# Reshaping a minibinder against a VOC family protein

Our target was a VOC family protein from Pseudomonadota.

Target sequence: MLDHVGIHTNQLPLMKGFYENALAPLGYEKIYEHEDGAGFGQNGEISLWIVSTGATGRGINIALQSEDRVGVVRFYNAAMAEGATSSGGPALRPQFHPDFFAAFVIDPDGNNLSAICRSPE

Starting minibinder: SRIVRVTVDGRPYVVVFGSASADDDAYEEAKDFVRDYIRMMREEAEEAGEDGDDGPDITIIIVPFRASEDTAEDFEDYVRSL

Predicted structure:
Amino acid sequence: MLDHVGIHTNQLPLMKGFYENALAPLGYEKIYEHEDGAGFGQNGEISLWIVSTGATGRGINIALQSEDRVGVVRFYNAAMAEGATSSGGPALRPQFHPDFFAAFVIDPDGNNLSAICRSPE
Amino acid sequence: SRIVRVTVDGRPYVVVFGSASADDDAYEEAKDFVRDYIRMMREEAEEAGEDGDDGPDITIIIVPFRASEDTAEDFEDYVRSL
Repeated sequence: MLDHVGIHTNQLPLMKGFYENALAPLGYEKIYEHEDGAGFGQNGEISLWIVSTGATGRGINIALQSEDRVGVVRFYNAAMAEGATSSGGPALRPQFHPDFFAAFVIDPDGNNLSAICRSPE
Repeated sequence: SRIVRVTVDGRPYVVVFGSASADDDAYEEAKDFVRDYIRMMREEAEEAGEDGDDGPDITIIIVPFRASEDTAEDFEDYVRSL
């Protein structure tokens, strides 16, 4: 059985573009596009929906595993280029783990979004 | 996508599995990733002195590998044990 998780937004065009560009460096692509939503994932399978239902996800926190540090940096740069607010640029955060390399942003709807890599590279 | 829903420290988490092929190393790395993320959430909560904090309604953790039902159940048990 396949399930989905969805972020609900009142500003769908902005959020579609934001997630398309921010998640691309992490290997995600837009799998499905419709006027009332978009689905993002890998290998033809959607992991995350952005949908227009009017109920916002104020206080949603989203964390994505990155394969390497370059993915974290590119995620951050792409998110910032699409209008994110920074909550912490790409950096080691050894207080959590010696190889914990992460970037934290706030998406256009105010949700926390992060990419995290534990790889030394 | 297969998902698991768990509560850790009274906070709801949803782990979403992707579709990448994974070996045992990828599975263990994803468990380490989730463990370290939850440790971070705990440390930030402790430092903030969370007396009625309005933390996020839900935390969605997305890992890239595909999970069978058995793998997802094992992952759920692991996360619940954290």

Every structure and binding outcome here was computed rather than measured, so each is a prediction.

## Step 1: Asp36 to Glu

We began in the binder's first helix, where Asp36 lay against the target's His97 and Phe100 and formed a salt bridge with Arg118. With glutamate there, the design ranked worse, and we kept the starting sequence as the parent. No reliable binding pose emerged. The charge was unchanged, so the extra methylene may have carried it out of position.

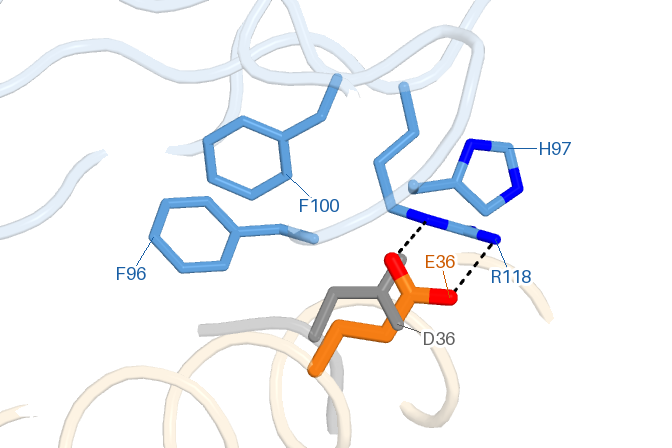
Asp36 to Glu near the target's His97, Phe100 and Arg118, with the old side chain gray, the new one orange and target residues blue. Only one of the repeated predictions is pictured each time, with dashes for its possible hydrogen bonds; the text follows the consensus of the predictions, so the two can differ.

## Step 2: Phe33 to Arg

On the same helix, Phe33 rested on the target's Ala63, Leu64, Gln65 and Ile116. Arginine in its place was expected to hurt badly, and the binder could not be placed with confidence. A flexible, charged chain was probably a poor substitute for a ring on this largely nonpolar patch, especially with the target's Arg118 nearby.

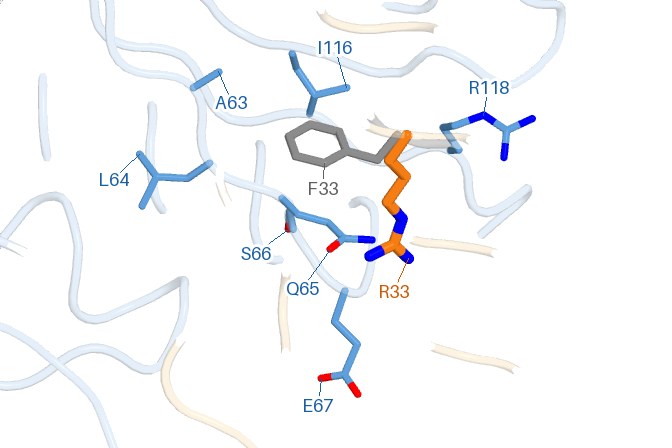
Phe33 to Arg, overlaid on the parent's pose, with the target's Ala63, Leu64, Gln65, Ile116 and Arg118.

## Step 3: Ile62 to Asn

Now to the binder's third strand. Its Ile62 paired backbone to backbone with the target's Ala63 and Gln65, while the side chain touched Tyr28 and Leu64. Predicted affinity decreased sharply with asparagine, and the pose became uncertain. Asparagine is polar and favors strands less, so it may have undermined both packing and pairing.

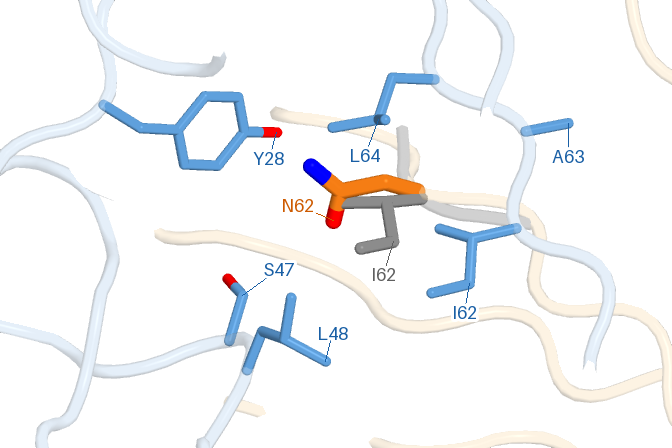
Ile62 to Asn, overlaid on the parent's pose, with the target's Tyr28, Leu48 and Leu64.

## Step 4: Phe33 to Asn

What about a small, neutral side chain in place of the ring that covered the target's Ala63, Leu64, Gln65 and Ile116? This mutation ranked far worse than the parent sequence and gave no dependable pose. With no charge added this time, the loss of the nonpolar ring looked like the common cause.

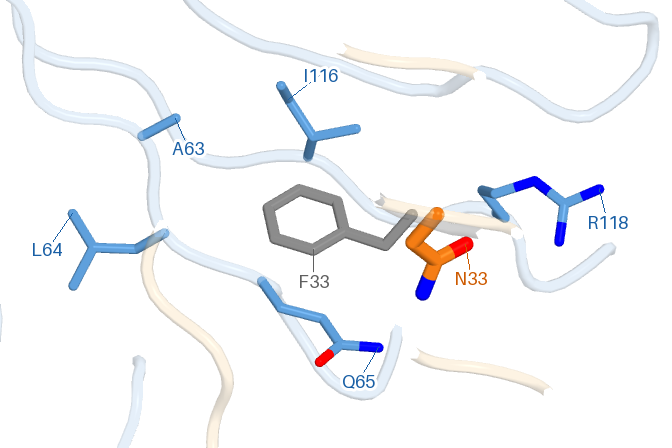
Phe33 to Asn, overlaid on the parent's pose, with the target's Ala63, Leu64, Gln65 and Ile116.

## Step 5: Ser19 to Trp

Ser19, in a binder loop, hydrogen-bonded to the target's Asn43 and the backbone of Gln42, and leaned on Glu45. Tryptophan was predicted to destabilize the complex severely. The arrangement of the chains was left in doubt, but a bulky indole would plausibly crowd this polar corner while giving up serine's hydroxyl.

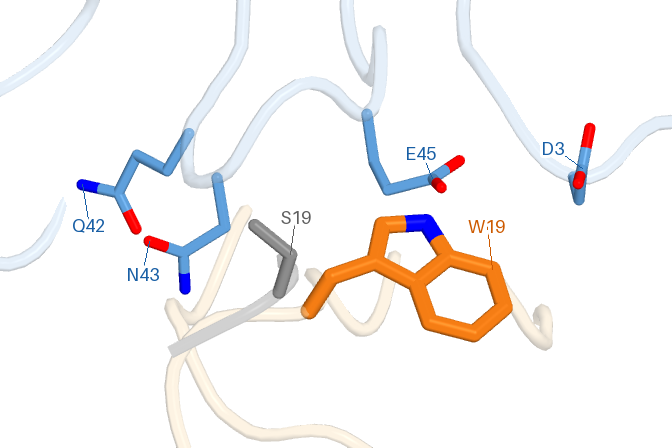
Ser19 to Trp beside the target's Gln42, Asn43 and Glu45.

## Step 6: Ala30 to Arg

Back on the first helix, Ala30 only grazed the target's Gln65. When it became arginine, the modelled interaction got much weaker and no convincing pose remained. So light a contact hardly explained that. Perhaps there was no room for a long side chain, or the helix itself was disturbed.

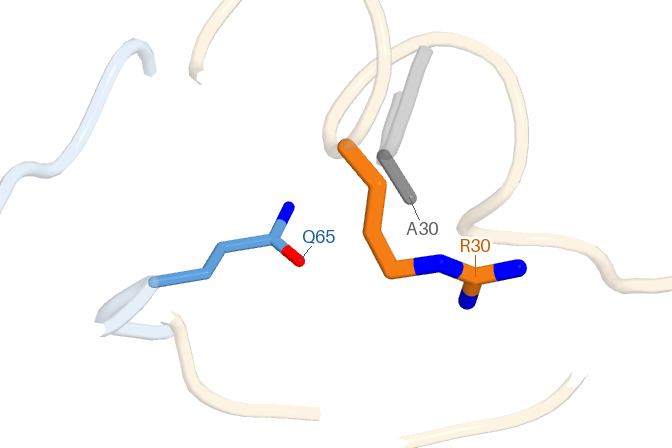
Ala30 to Arg, overlaid on the parent's pose, with the target's Gln65.

## Step 7: Asp57 to Gln

Asp57 sat in the loop leading into the binder's third strand, sharing a backbone hydrogen bond with the target's Gly59. With glutamine, predicted affinity increased greatly, and this design became the parent sequence.

Gln57 hydrogen-bonded to the Gly59 backbone and lay along the target's Gly59, Ile60 and Asn61. The longer, neutral side chain apparently covered this stretch better. That seems to have outweighed the packing lost between the binder's Pro56, Ile58 and Ile60 and the target's Asn61, Ile60 and Ile62, respectively.

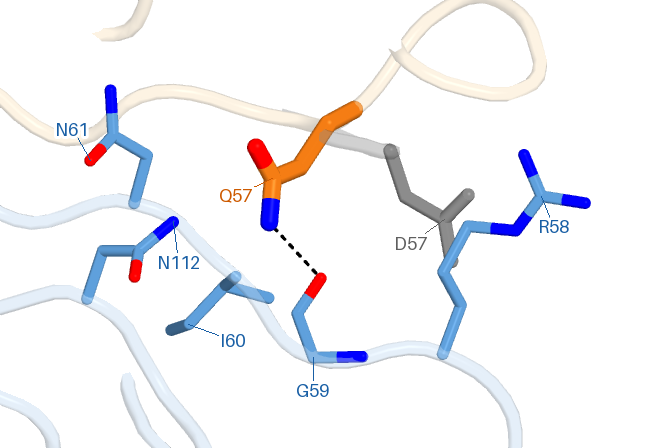
Asp57 to Gln alongside the target's Gly59, Ile60 and Asn61.

## Step 8: Ile62 to Thr

In the new parent, the binder's Ile62 still paired with the target's Ala63 and Gln65, and touched Tyr28, Leu48 and Leu64. Threonine ranked much worse, without a trustworthy pose. It branches at the beta carbon as isoleucine does, so branching alone was evidently not enough. Its hydroxyl probably sat poorly among the target's leucines.

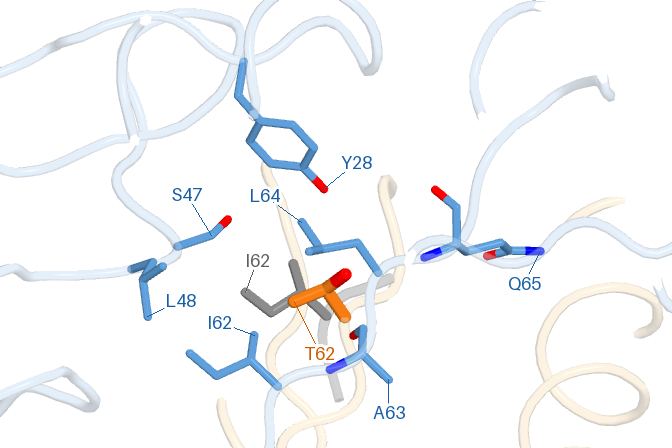
Ile62 to Thr, overlaid on the parent's pose, with the target's Tyr28, Leu48 and Leu64.

## Step 9: Pro64 to Asn

Just past the third strand, the binder's Pro64 rested against the target's Gln65. Asparagine was predicted to stabilize the complex, and we carried it forward.

Asn64 kept that packing, hydrogen-bonded with Gln65 through both side-chain and backbone atoms, and reached the target's Glu67. Proline has no backbone NH and no polar side chain, so these new bonds were the likely benefit. Meanwhile, the binder's Ser19 lost its bond to Gln42, Phe33 left Ala63, and Ile62 left Tyr28.

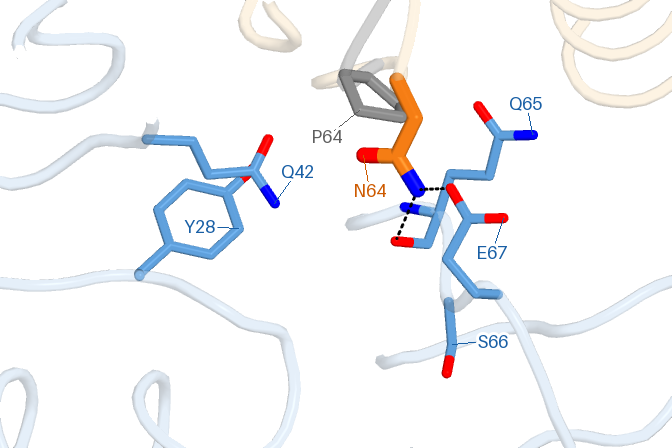
Pro64 to Asn near the target's Gln42, Gln65 and Glu67.

## Step 10: Gly18 to Ala

Gly18, in a binder loop, just brushed the target's Gln42 and Ser47. Adding a methyl group made the modelled interaction stronger, so Ala18 joined the parent sequence.

Alanine itself made only faint contact with the target's Tyr28, Gln42 and Ser47. Elsewhere, the binder's Asn64 gained a hydrogen bond to Gln42, and Phe33 traded Leu64 for Arg118. The benefit may have been indirect, perhaps from a stiffer loop.

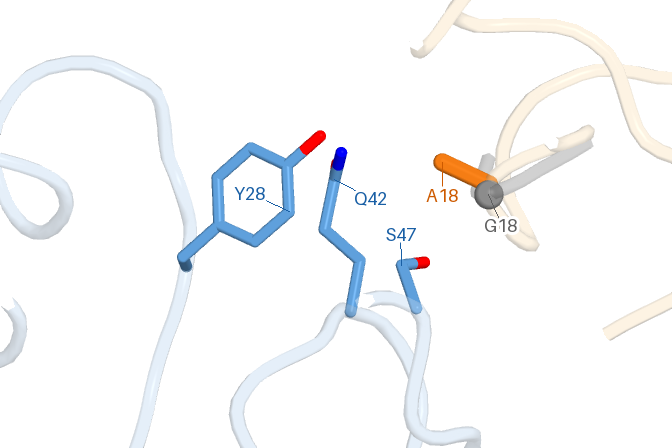
Gly18 to Ala near the target's Tyr28, Gln42 and Ser47.

## Step 11: Phe33 to Tyr

The binder's Phe33 now touched the target's Gln65, Ile116 and Arg118, and this mutation gave its ring a hydroxyl. The design ranked worse, and the parent stayed.

Tyr33 hydrogen-bonded to the target backbone at Leu64 and Gln65 and still packed on Gln65 and Ile116. However, it left Arg118, and the binder's Ser19 lost a bond to Glu45. The new bonds may not have repaid the cost of burying a hydroxyl.

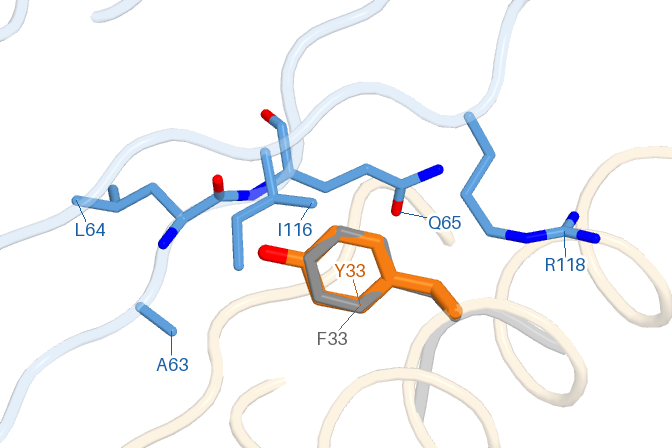
Phe33 to Tyr among the target's Leu64, Gln65, Ile116 and Arg118.

## Step 12: Thr59 to Leu

Thr59, on the binder's third strand, both touched and hydrogen-bonded to the target's Asn61. Leucine was expected to hurt a great deal, and the pose could no longer be trusted. The mutation removed a hydroxyl and a strand-favoring beta branch together, and either could have mattered.

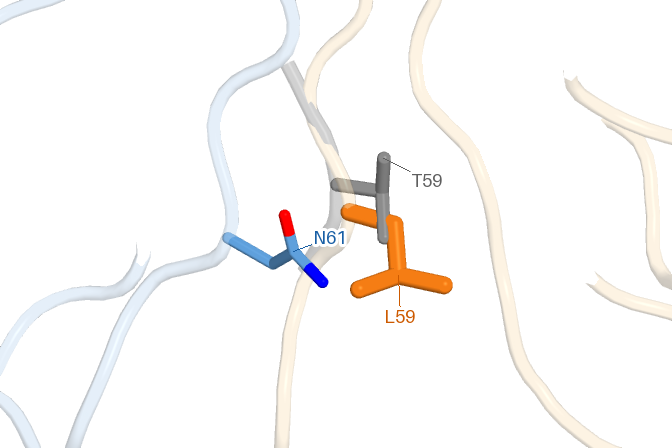
Thr59 to Leu beside the target's Asn61.

## Step 13: Phe33 to Trp

Next came a larger ring where the binder's Phe33 met the target's Gln65, Ile116 and Arg118. Predicted affinity decreased steeply.

Trp33 kept those contacts, added Ala63 and Leu64, and hydrogen-bonded to the Ile116 backbone. Farther away, the binder's Ile3 picked up the target's Leu2, but its Ser1 and Asn64 lost bonds to Ile46 and Glu67, respectively. The bigger ring may have nudged the whole binder out of its best fit.

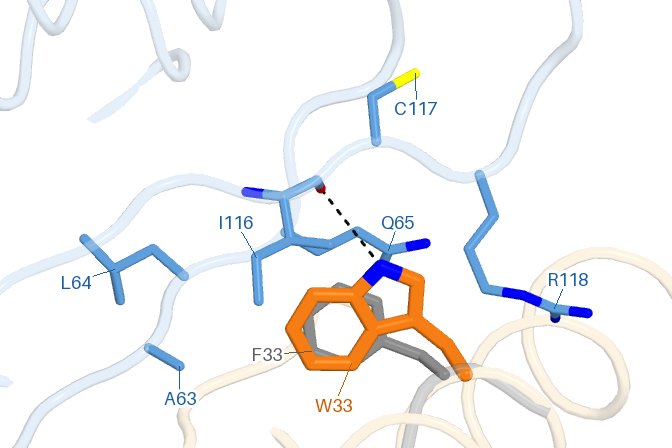
Phe33 to Trp among the target's Ala63, Leu64, Gln65, Ile116 and Arg118.

## Step 14: Val63 to Met

Val63, on the binder's third strand, had only a glancing contact with the target's Gln65. Methionine was predicted to destabilize the complex substantially. Its own contact was just as faint, yet the binder's Ser1 lost a hydrogen bond to Ile46, and Ser19 lost those to Asn43 and Glu45. The local contacts offered no explanation, though valine may have helped hold the binder's shape.

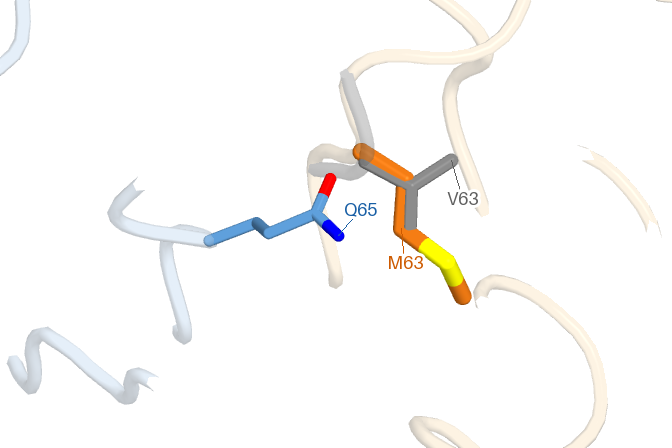
Val63 to Met near the target's Gln65.

## Step 15: Glu29 to Tyr

On the first helix, Glu29 formed a salt bridge with the target's Arg118. The modelled interaction got weaker with tyrosine. The new ring merely skimmed the target's Gln65, and the binder's Phe33 slipped off Arg118. Most likely, a useful charge pair had been given up for very little.

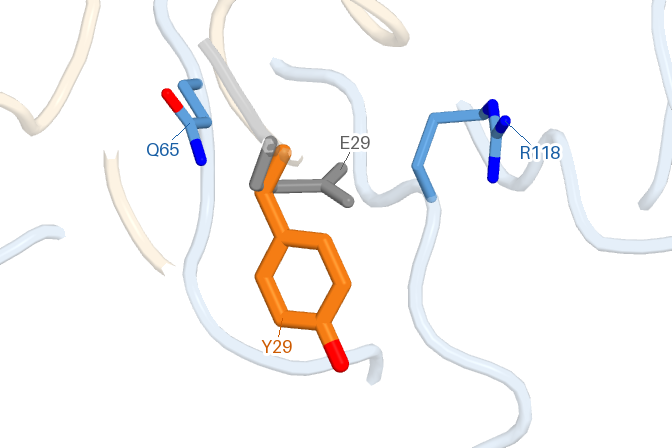
Glu29 to Tyr with the target's Gln65 and Arg118.

## Step 16: Ile62 to Val

Here the binder's Ile62, paired with the target's Ala63 and Gln65 and touching Leu64, was shortened by one carbon. Predicted affinity was essentially unchanged, and the parent kept isoleucine. Valine preserved both pairing and packing. Since similarly shaped threonine had fared so poorly, nonpolar character seemed more important than the extra carbon.

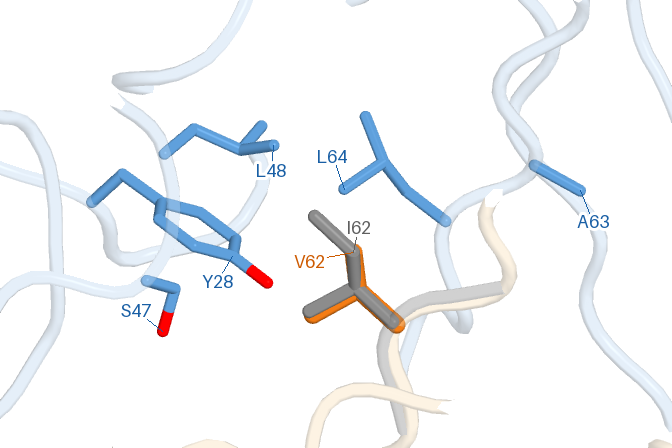
Ile62 to Val near the target's Tyr28, Leu48, Ala63 and Leu64.

## Step 17: Ile58 to Thr

Ile58, in the loop before the binder's third strand, bonded backbone to backbone with the target's Asn61. Threonine ranked about the same and was not adopted. That bond survived, although the binder's Ser19 lost its bond to Glu45. A position working mainly through its backbone could apparently accept a more polar side chain.

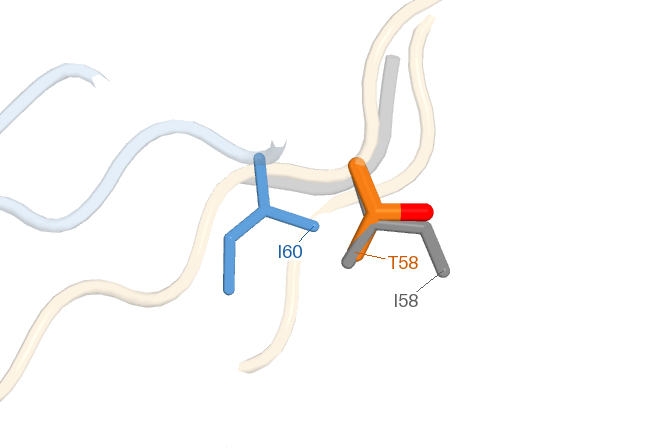
Ile58 to Thr beside the target's Ile60.

## Step 18: Ile61 to Lys

The binder's Ile61, within the third strand, made only marginal contact with the target's Ala63. Lysine ranked far below the parent sequence, and no credible pose was found. The target contacts did not account for this. Isoleucine may have supported the binder's own core, where a charge would be costly.

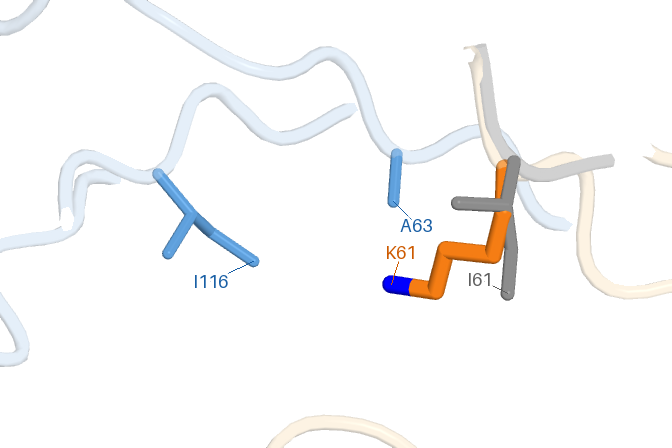
Ile61 to Lys, overlaid on the parent's pose, with the target's Ala63 and Ile116.

## Step 19: Ile62 to His

This mutation put an imidazole ring in place of the binder's Ile62, which touched the target's Leu64 and paired with Ala63 and Gln65. The modelled interaction got far weaker.

His62 retained those contacts, packed on the target's Tyr28 and Ser47, and hydrogen-bonded to Ser47's side chain and backbone. But the binder's Val16 left Val5, and Ser19 let go of Glu45. Like asparagine and threonine, histidine probably brought unwelcome polarity, and its ring may also have displaced neighbors.

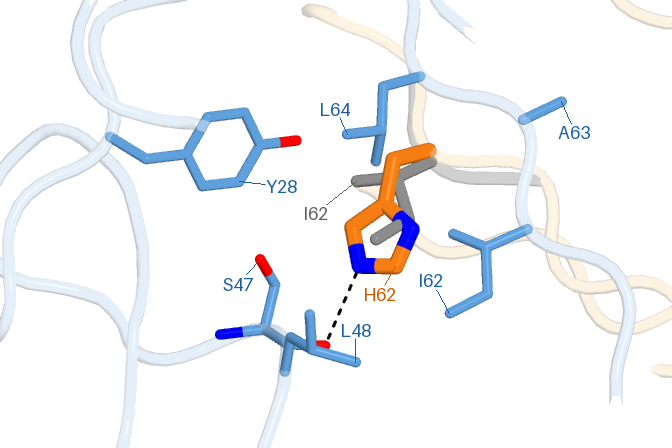
Ile62 to His among the target's Tyr28, Ser47, Leu48 and Leu64.

## What this target wants from a binder

The best design combined Asp57 to Gln, Pro64 to Asn and Gly18 to Ala. It ranked far better than the start, with a confidently predicted interface.

Its sequence: SRIVRVTVDGRPYVVVFASASADDDAYEEAKDFVRDYIRMMREEAEEAGEDGDDGPQITIIIVNFRASEDTAEDFEDYVRSL

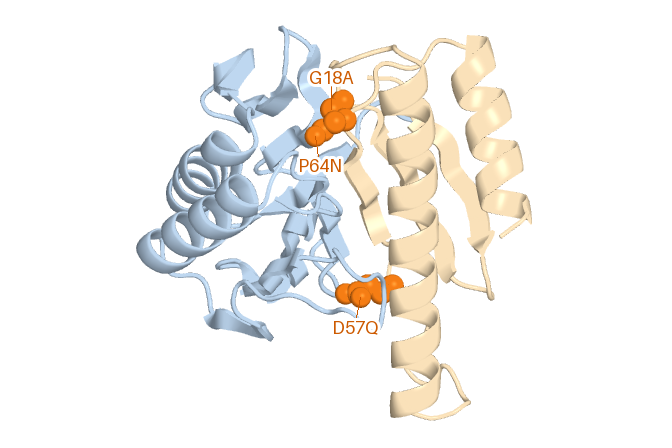
The whole final complex, with the target pale blue, the binder pale orange and the side chains that differ from the start as orange spheres.

So what did the predictions favor? First, a binder strand whose backbone, at positions 58, 60 and 62, paired with the target's Asn61, Ala63 and Gln65. Binder position 62 needed a nonpolar, branched side chain, isoleucine or valine, while Thr59 and the lightly contacting Ile61 and Val63 were best left alone. At the strand's ends, the predictions favored neutral amides that could both pack and hydrogen-bond: Gln57 by the target's Gly59, and Asn64 by its Gln42, Gln65 and Glu67.

Second, they favored a helix with phenylalanine at 33 against the target's Ile116, and with Glu29 and the short Asp36 meeting the target's Arg118. The binder's Tyr37 and Met40 also covered this face, Met40 against Phe96, Phe100 and Phe104, but neither was varied. Third, they favored small residues in the binder's loop, alanine at 18 and serine at 19.

The things to avoid, by these predictions, were polar side chains at binder position 62, any of the tested replacements for Phe33, bulk at 19, and long positive side chains at 30 or 61. Extra contacts alone were a poor guide: Tyr33, Trp33 and His62 each made new hydrogen bonds, yet each lost contacts elsewhere and lowered predicted affinity.